Mutational analysis of a nanobody against a Nocardia YbaB/EbfC family protein

The target was a YbaB/EbfC DNA-binding family protein from Nocardia.

Target sequence: MSNPVMDEIEARARRALNRLRDLGDEMAKVRARESSEDGAVTVEVDGSGALRDLRFTSAVSRMSPGEFEQVVVSTAHRAAAEAMARMGALITEFNEESAAQT

Starting nanobody (both chains numbered sequentially): EVQLVESGGGLVQPGGSLRLSCAASGRTSNVIVMGWYRQAPGKGRELVAGINTGSGSTGYADSVKGRFTISRDNAKNTLYLQMNSLRPEDTAVYYCAFYVFLSLSGVTELLSYWGQGTLVTVSS

The two are predicted to dock like this:
């Protein structure tokens, strides 16, 4: 036996779940790519800062191991900062959208 | 943690060939770059060749391009360096290095693991 009040509650809950799922899908697509100043190292990370790609040129052969590690980490930090900024923007847009729909 | 053991070094004449192996044990799932470095007497370590474990793309020092080939066997957790057309200036201790990328609490780190090295001597 249908209950109109319960049906509306269920529909609102389902719409909220769909919007959360869509946010999650957009966040999963976030990528940021950065290169070192000389282009020797390029890093791509996802929204969590996890490494997705690392490329380097022959110029890295002139770096000591410590220099290579520092260049990779500094480049990765810049990529992660961009990814986090994009993630924050998505969350802000979601929250503003949710407030507008109440 | 990762443990690395190099092998395959030795004495070879100029123009000869050697194949170096680096056997890895331990947790290798987060290894993102594998590479070969070398250190000649009185010099610092220099990168010879590297391979990205995800894409499989490779990179080489200009001094070894066309002569050396880096490769891996995923099933055996083994990294190789095929060295052809060897020259006296290739004489060095060769080290393999595995790099692990960590992202913890928004902090990124690159950890390196090294073997003990294997000596390659190119001499008449």
């Amino acid at each position: 036996m249908s209950n109109p009040v319960m049906d509306e509650i269920e529909a609102r809950a389902r719409r909220a779940l769909n919007r959360l799922r869509d946010l999650g899908d957009e966040m999963a697509k976030v990528r940021a790519r950065e290169s070192s100043e000389d282009g020797a190292v390029t890093v791509e990370v996802d929204g969590s800062g996890a490494l997705r790609d690392l490329r380097f040129t022959s110029a890295v052969s002139r770096m000591s191991p410590g220099e290579f590690e520092q260049v990779v980490v500094s480049t990765a930090h810049r990529a992660a900062a961009e990814a986090m900024a994009r993630m924050g923007a998505l969350i802000t847009e979601f929250n503003e959208e949710s407030a507008a729909q109440t | 943690e990762v443990q690395l053991v190099e092998s395959g070094g030795g004495l070879v004449q100029p123009g000869g060939s050697l194949r170096l192996s680096c056997a890895a044990s331990g947790r290798t799932s987060n290894v993102i770059v594998m590479g070969w470095y070398r250190q000649a007497p009185g010099k610092g370590r220099e990168l010879v060749a590297g391979i990205n474990t995800g894409s499989g793309s490779t990179g080489y020092a200009d001094s070894v391009k066309g002569r050396f080939t880096i490769s891996r066997d995923n099933a055996k957790n083994t990294l190789y360096l095929q060295m052809n057309s060897l020259r006296p200036e290739d004489t060095a201790v060769y080290y393999c290095a595995f790099y692990v990328f960590l992202s913890l609490s928004g902090v990124t780190e690159l950890l390196s693991y090294w073997g003990q090295g294997t000596l390659v001597t190119v001499s008449s």

All structures and binding outcomes below came from computational prediction, and none was measured.

Trial 1 introduced S55G+F101L+S105R into the starting design, the current lead. Binder Phe101 (CDR3) had rested against target Leu51 and Ala76, Ser55 (CDR2) had grazed target Asp53, and Ser105 (CDR3) had no steady partner. One would expect this variant to bind more weakly than the lead. It could not be placed reliably on the target, so the cause remained unclear.

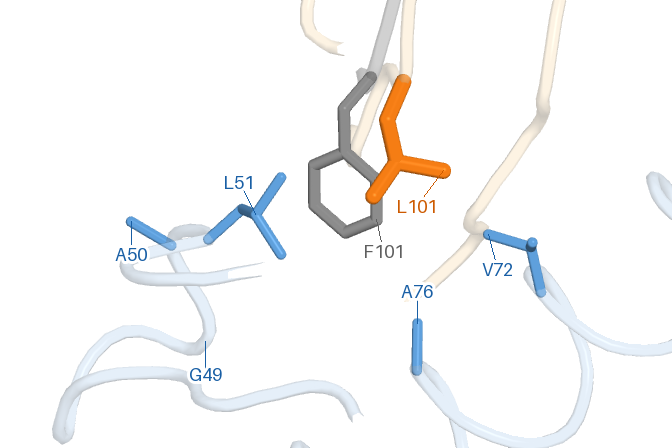
F101L near target Leu51 and Ala76, with the old side chain gray, the new one orange and target residues blue. Only one of the repeated predictions is pictured each time, with dashes for its possible hydrogen bonds; the description keeps to bonds found in a majority of the models.

Trial 2 tested V33R+S112L. Binder Val33 (CDR1) had touched target Leu54, and Ser112 (CDR3) had hydrogen-bonded to target Glu69. The variant was predicted to bind less strongly. No dependable complex emerged, although a charge beside a hydrophobic patch and the loss of a hydroxyl were both plausible costs.

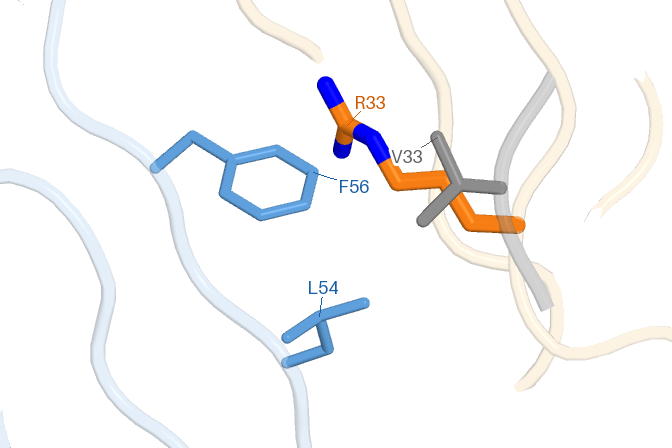
V33R beside target Leu54 and Phe56.

Trial 3 combined G59R+Y99F+S112Y. Binder Gly59 (CDR2) had brushed target Phe56, Tyr99 (CDR3) had lain against target Phe68 and Glu69, and Ser112 had bonded to Glu69. Per the model, these mutations probably impaired recognition of the target. The binding geometry was uncertain, though the two much larger side chains may have lacked room.

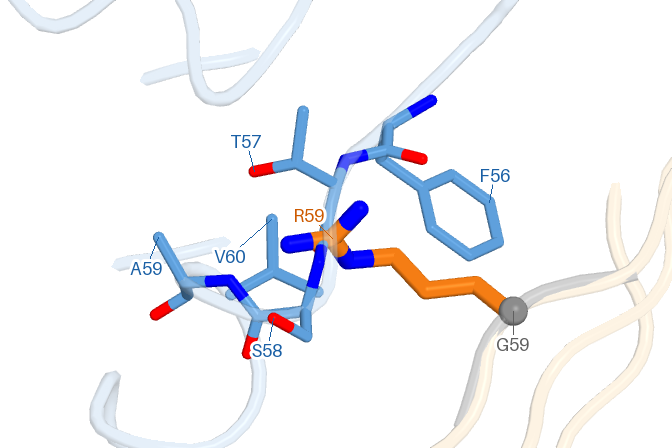
G59R near target Phe56 to Val60, with the variant laid onto the earlier design's pose.

Trial 4 made Y99M+F101I+S112K in CDR3, replacing the residues that met target Phe68, Glu69, Leu51 and Ala76. One would expect weaker binding than with the current lead. Again no trustworthy arrangement was found. Lysine might in principle have paired with Glu69, but any such benefit did not offset the combined changes.

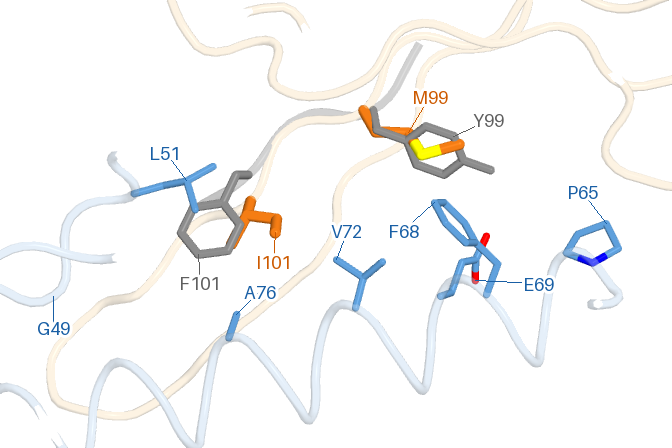
F101I and Y99M near target Leu51, Phe68, Glu69 and Ala76.

Trial 5 introduced I32V+G54L+E109D. Binder Ile32 (CDR1) had contacted target Leu51, Gly54 (CDR2) had no stable contact, and Glu109 (CDR3) had skimmed target Val73. The variant was predicted to bind more strongly and became the current lead. Val32 and Asp109 behaved like their predecessors, while the new binder Leu54 settled against target Leu51 and Asp53. Added cover for this loop and strand was the likeliest explanation, although G54L was not tested alone.

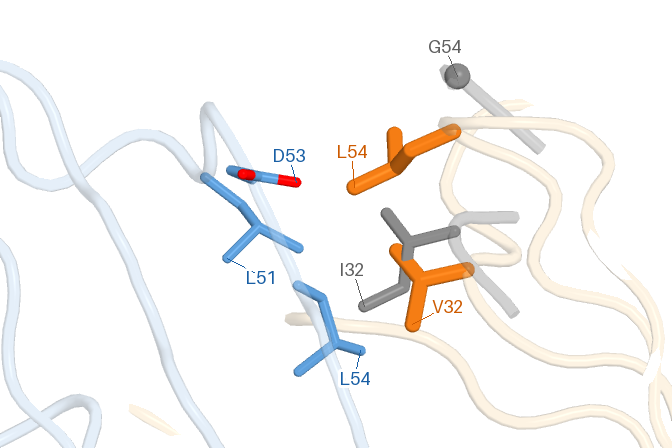
I32V and G54L beside target Leu51, Asp53 and Leu54.

Trial 6 tested F101N, removing the binder ring that lay against target Leu51 and Ala76. Per the model, this mutation probably enhanced recognition greatly, and it was carried forward. Asn101 only grazed Leu51, but binder Val107 now met target His77, while Thr108 contacted Ala76 and hydrogen-bonded to His77 through its backbone. Binder Val32 lost Leu51, and Ser103 lost a bond to the target Gly49 backbone. The phenylalanine had perhaps occupied space beside Ala76 that CDR3 needed to settle onto the target helix.

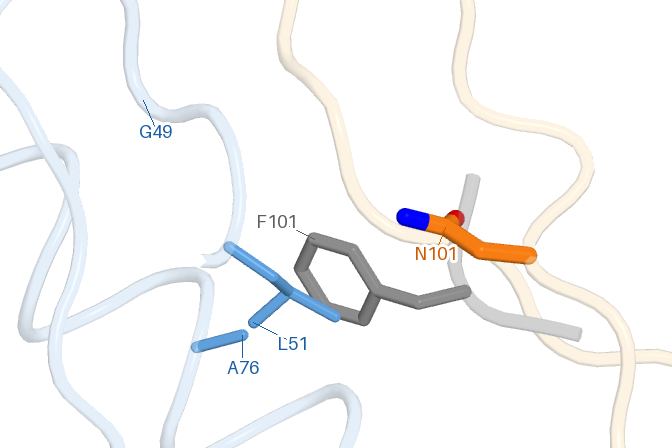
F101N near target Gly49, Leu51 and Ala76.

Trial 7 made G106L+V107L in CDR3. Binder Gly106 had lightly touched the target loop from Ser48 to Ala50, and Val107 had rested on His77. One would expect this variant to bind more weakly, and the lead was kept. Leu106 reached Gly49, and Leu107 took over the Ala76 contact and the backbone bond to His77. Binder Thr108 lost both, and Leu110 left target Val73, suggesting that the added bulk shifted the loop into a poorer register.

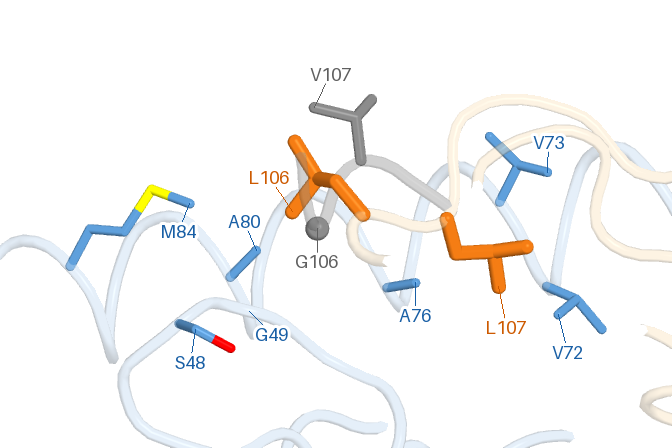
V107L and G106L near target Gly49, Val73 and Ala76.

Trial 8 tested V33I+G106F. In the current lead, binder Val33 touched target Leu54 and Phe68, and Gly106 skirted the Ser48 loop. The variant was expected to bind less strongly. Ile33 kept the same partners and Phe106 reached target Ser48, Gly49 and Met84, but binder Val107 lost His77. Both variants that replaced Gly106 thus disturbed contacts with the helix, hinting that glycine's small size or flexibility mattered, though neither isolated it.

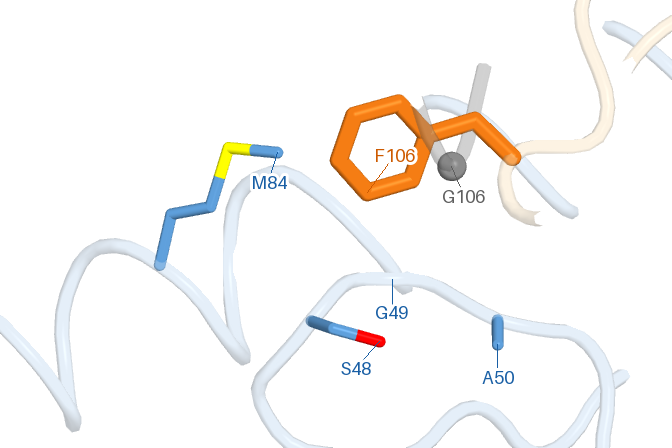
G106F near target Ser48, Gly49 and Met84.

Trial 9 combined L54I+S105A+T108P. Binder Leu54 had covered target Leu51, Arg52 and Asp53, Ser105 had brushed Ser48, and Thr108 had touched Leu51 and Ala76 while bonding to His77. Per the model, the combination probably impaired recognition severely. Pro108 kept the backbone bond and lay against Ala76, His77 and Ala80. However, Ile54 retained only Arg52, Ala105 had no steady partner, and binder Leu110 lost target Glu69. These losses may have outweighed the proline's contacts.

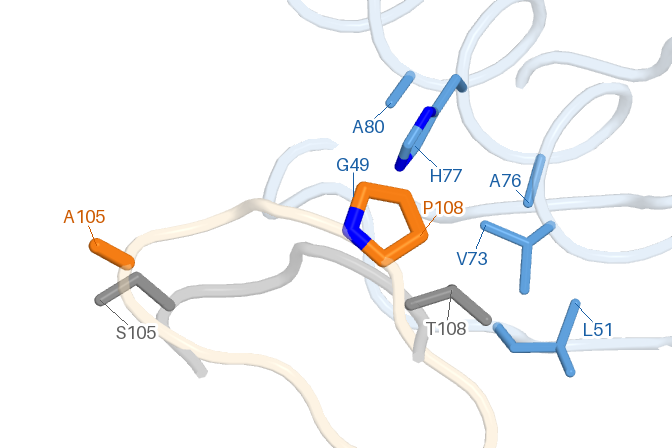
T108P and S105A near target Gly49, Ala76, His77 and Ala80.

Trial 10 tested T108S, removing a methyl group from the binder residue that met target Leu51, Ala76 and His77. One would expect far weaker binding than with the current lead. Ser108 merely brushed Val73 and lost the backbone bond, while binder Val107 moved from His77 to Leu51 and Ala76. Nonpolar bulk at position 108 apparently helped seat the loop so that its backbone could reach His77.

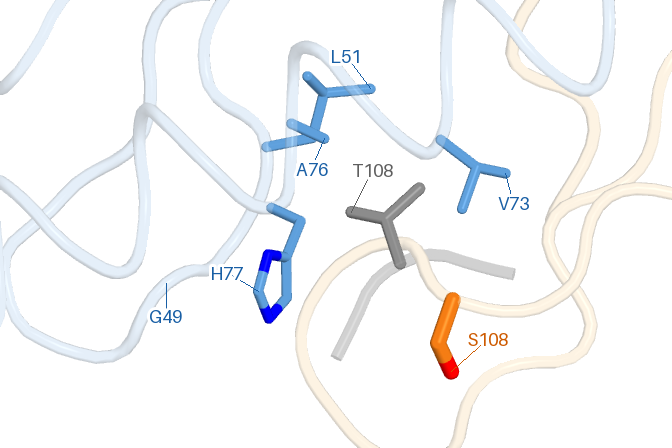
T108S near target Leu51, Val73, Ala76 and His77.

Trial 11 introduced N101Y+T108P. Binder Asn101 had only skimmed target Leu51, whereas Thr108 had engaged Leu51, Ala76 and His77. The variant was predicted to bind more strongly and became the current lead. Tyr101 hydrogen-bonded to the target Gly49 backbone and lay against Ala50 and Leu51. Pro108 covered Ala76, His77 and Ala80 and preserved the backbone bond, while CDR2 gave up some contacts, including a bond from Ser55 to target Asp53. Unlike the original phenylalanine, the tyrosine left Ala76 to residue 108, which may explain why a ring was now accommodated. Proline made the same contacts in trial 9, so the gain could not be credited to it alone.

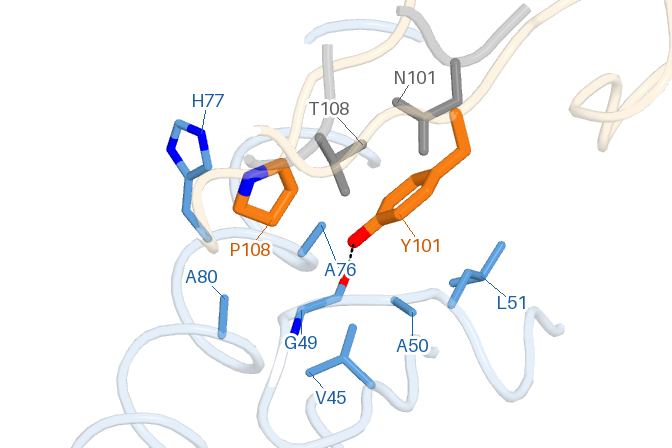
T108P and N101Y near target Gly49, Leu51, Ala76, His77 and Ala80.

Trial 12 tested S103L in CDR3. Binder Ser103 had hydrogen-bonded to the target Ser48 backbone and touched Gly49. Per the model, the mutation probably left recognition intact, and the lead was unchanged. Leu103 kept the Gly49 contact without the bond, suggesting that the bond contributed little or that nonpolar contact compensated.

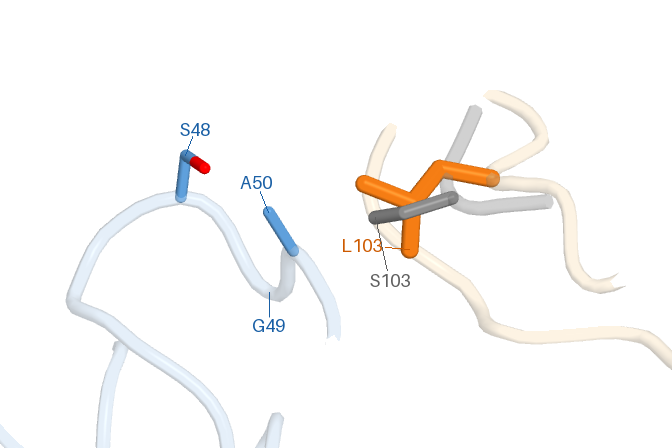
S103L beside target Ser48, Gly49 and Ala50.

Trial 13 combined S55E+Y99H+P108Q. Binder Ser55 now had no steady partner, Tyr99 met target Phe68 and Glu69, and Pro108 covered Ala76, His77 and Ala80. One would expect this variant to bind much more weakly than the lead. Glu55 formed a salt bridge with target Arg55 but sat close to the like-charged Asp53. His99 lost Glu69, Gln108 bonded to His77 but lost Ala80, and binder Ser103 left the target loop. Repulsion and poorer helix coverage could each have contributed.

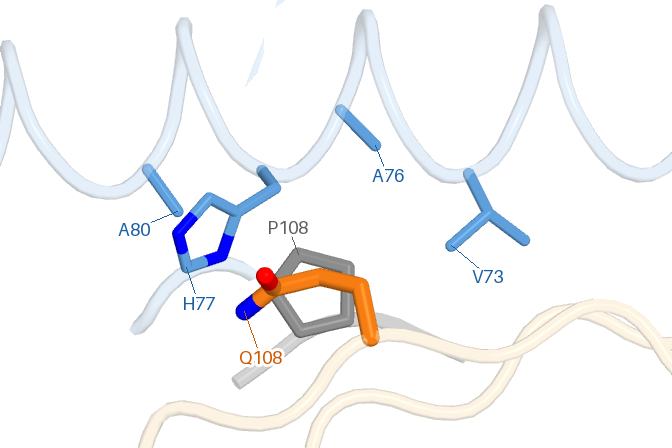
P108Q near target Ala76, His77 and Ala80.

Trial 14 made P108S+D109G, replacing the binder proline on target Ala76, His77 and Ala80 and the aspartate that grazed Val73. The variant was predicted to bind far less strongly. Both new residues only skimmed Val73, and binder Tyr101 lost Gly49 and Ala50 and moved onto Ala76. The resemblance to trial 10 implicated serine at position 108, although the flexible glycine may also have loosened the loop.

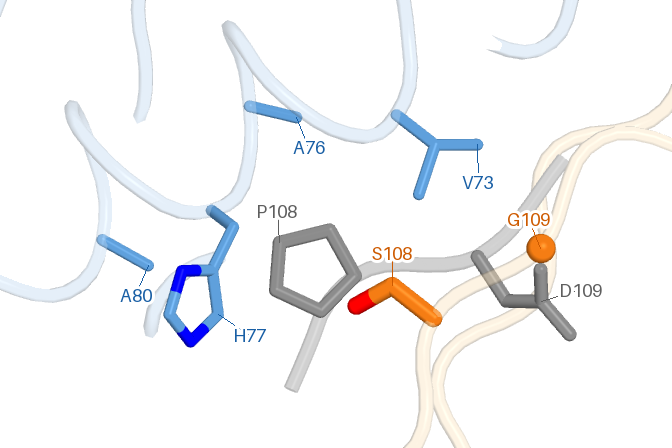
P108S and D109G near target Val73, Ala76, His77 and Ala80.

Trial 15 tested Y99P, removing the binder ring that lay against target Phe68 and Glu69. Per the model, this mutation probably impaired recognition severely. No credible complex was obtained. Proline lacks both the aromatic surface and a backbone amide hydrogen, so it may have disrupted the base of CDR3 as well as the contact.

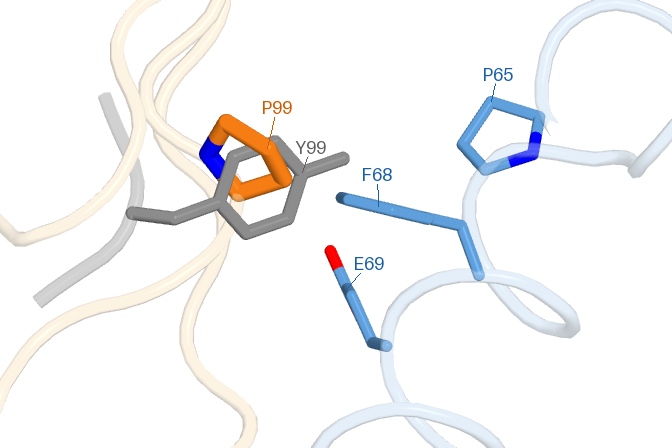
Y99P near target Pro65, Phe68 and Glu69.

Trial 16 introduced L54F+D109E+S112A. Binder Leu54 had touched target Leu51 and Asp53, Asp109 had brushed Val73, and Ser112 had bonded to Glu69. One would expect this variant to bind about as tightly as the current lead, which was retained. Phe54 added Arg52 and binder Leu110 gained Val73, while Glu109 had no steady contact and Ala112 lost the bond. Either these changes were minor or they cancelled out.

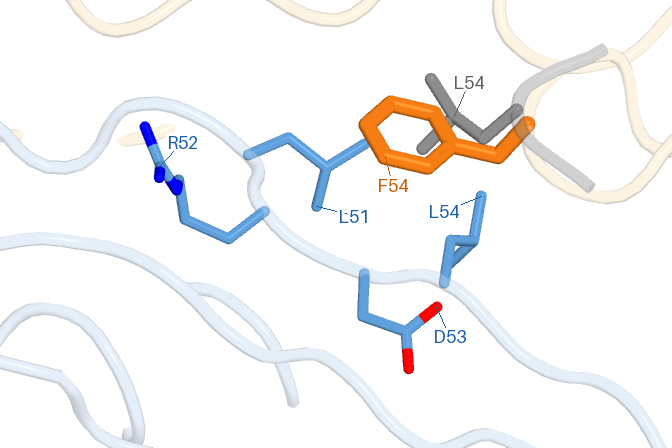
L54F beside target Leu51, Arg52, Asp53 and Leu54.

The best design was the trial 11 variant, which differed from the start by I32V+G54L+F101Y+T108P+E109D. It had a confidently modelled interface and was predicted to bind far more strongly than the starting nanobody.

Final sequence: EVQLVESGGGLVQPGGSLRLSCAASGRTSNVVVMGWYRQAPGKGRELVAGINTLSGSTGYADSVKGRFTISRDNAKNTLYLQMNSLRPEDTAVYYCAFYVYLSLSGVPDLLSYWGQGTLVTVSS

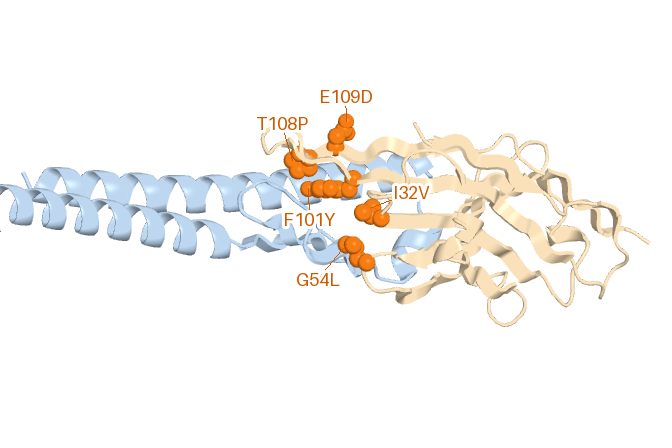
The final complex, with the target pale blue, the binder pale orange and side chains that differ from the start as orange spheres.

Overall, the predictions favored a binder that covered both the target's Ser48 to Phe56 loop and strand and its Pro65 to Ala80 helix. Binder position 108 called for a compact residue with nonpolar bulk, threonine or proline, resting on target Ala76 with its backbone bonded to His77. Position 101 did best leaving Ala76 free, either as asparagine or, alongside Pro108, as a tyrosine bonded to target Gly49. Leucine or phenylalanine suited binder position 54 over target Leu51 and Asp53, and every replacement of Tyr99, on target Phe68 and Glu69, appeared in a poorer design.

Binder Val32, Val33 and Asn52 held the target loop and strand, Leu110 met the helix, and framework Tyr37, Arg45 and Trp114 surrounded target Pro65. The hydrogen bonds from binder Ser103 and Ser112 appeared replaceable. The predictions disfavored serine at 108, proline at 99 and the original phenylalanine at 101. Less certainly, because they came only in combinations, they also disfavored bulky residues at 106, arginine at 33 or 59, and an acidic residue at 55 beside target Asp53.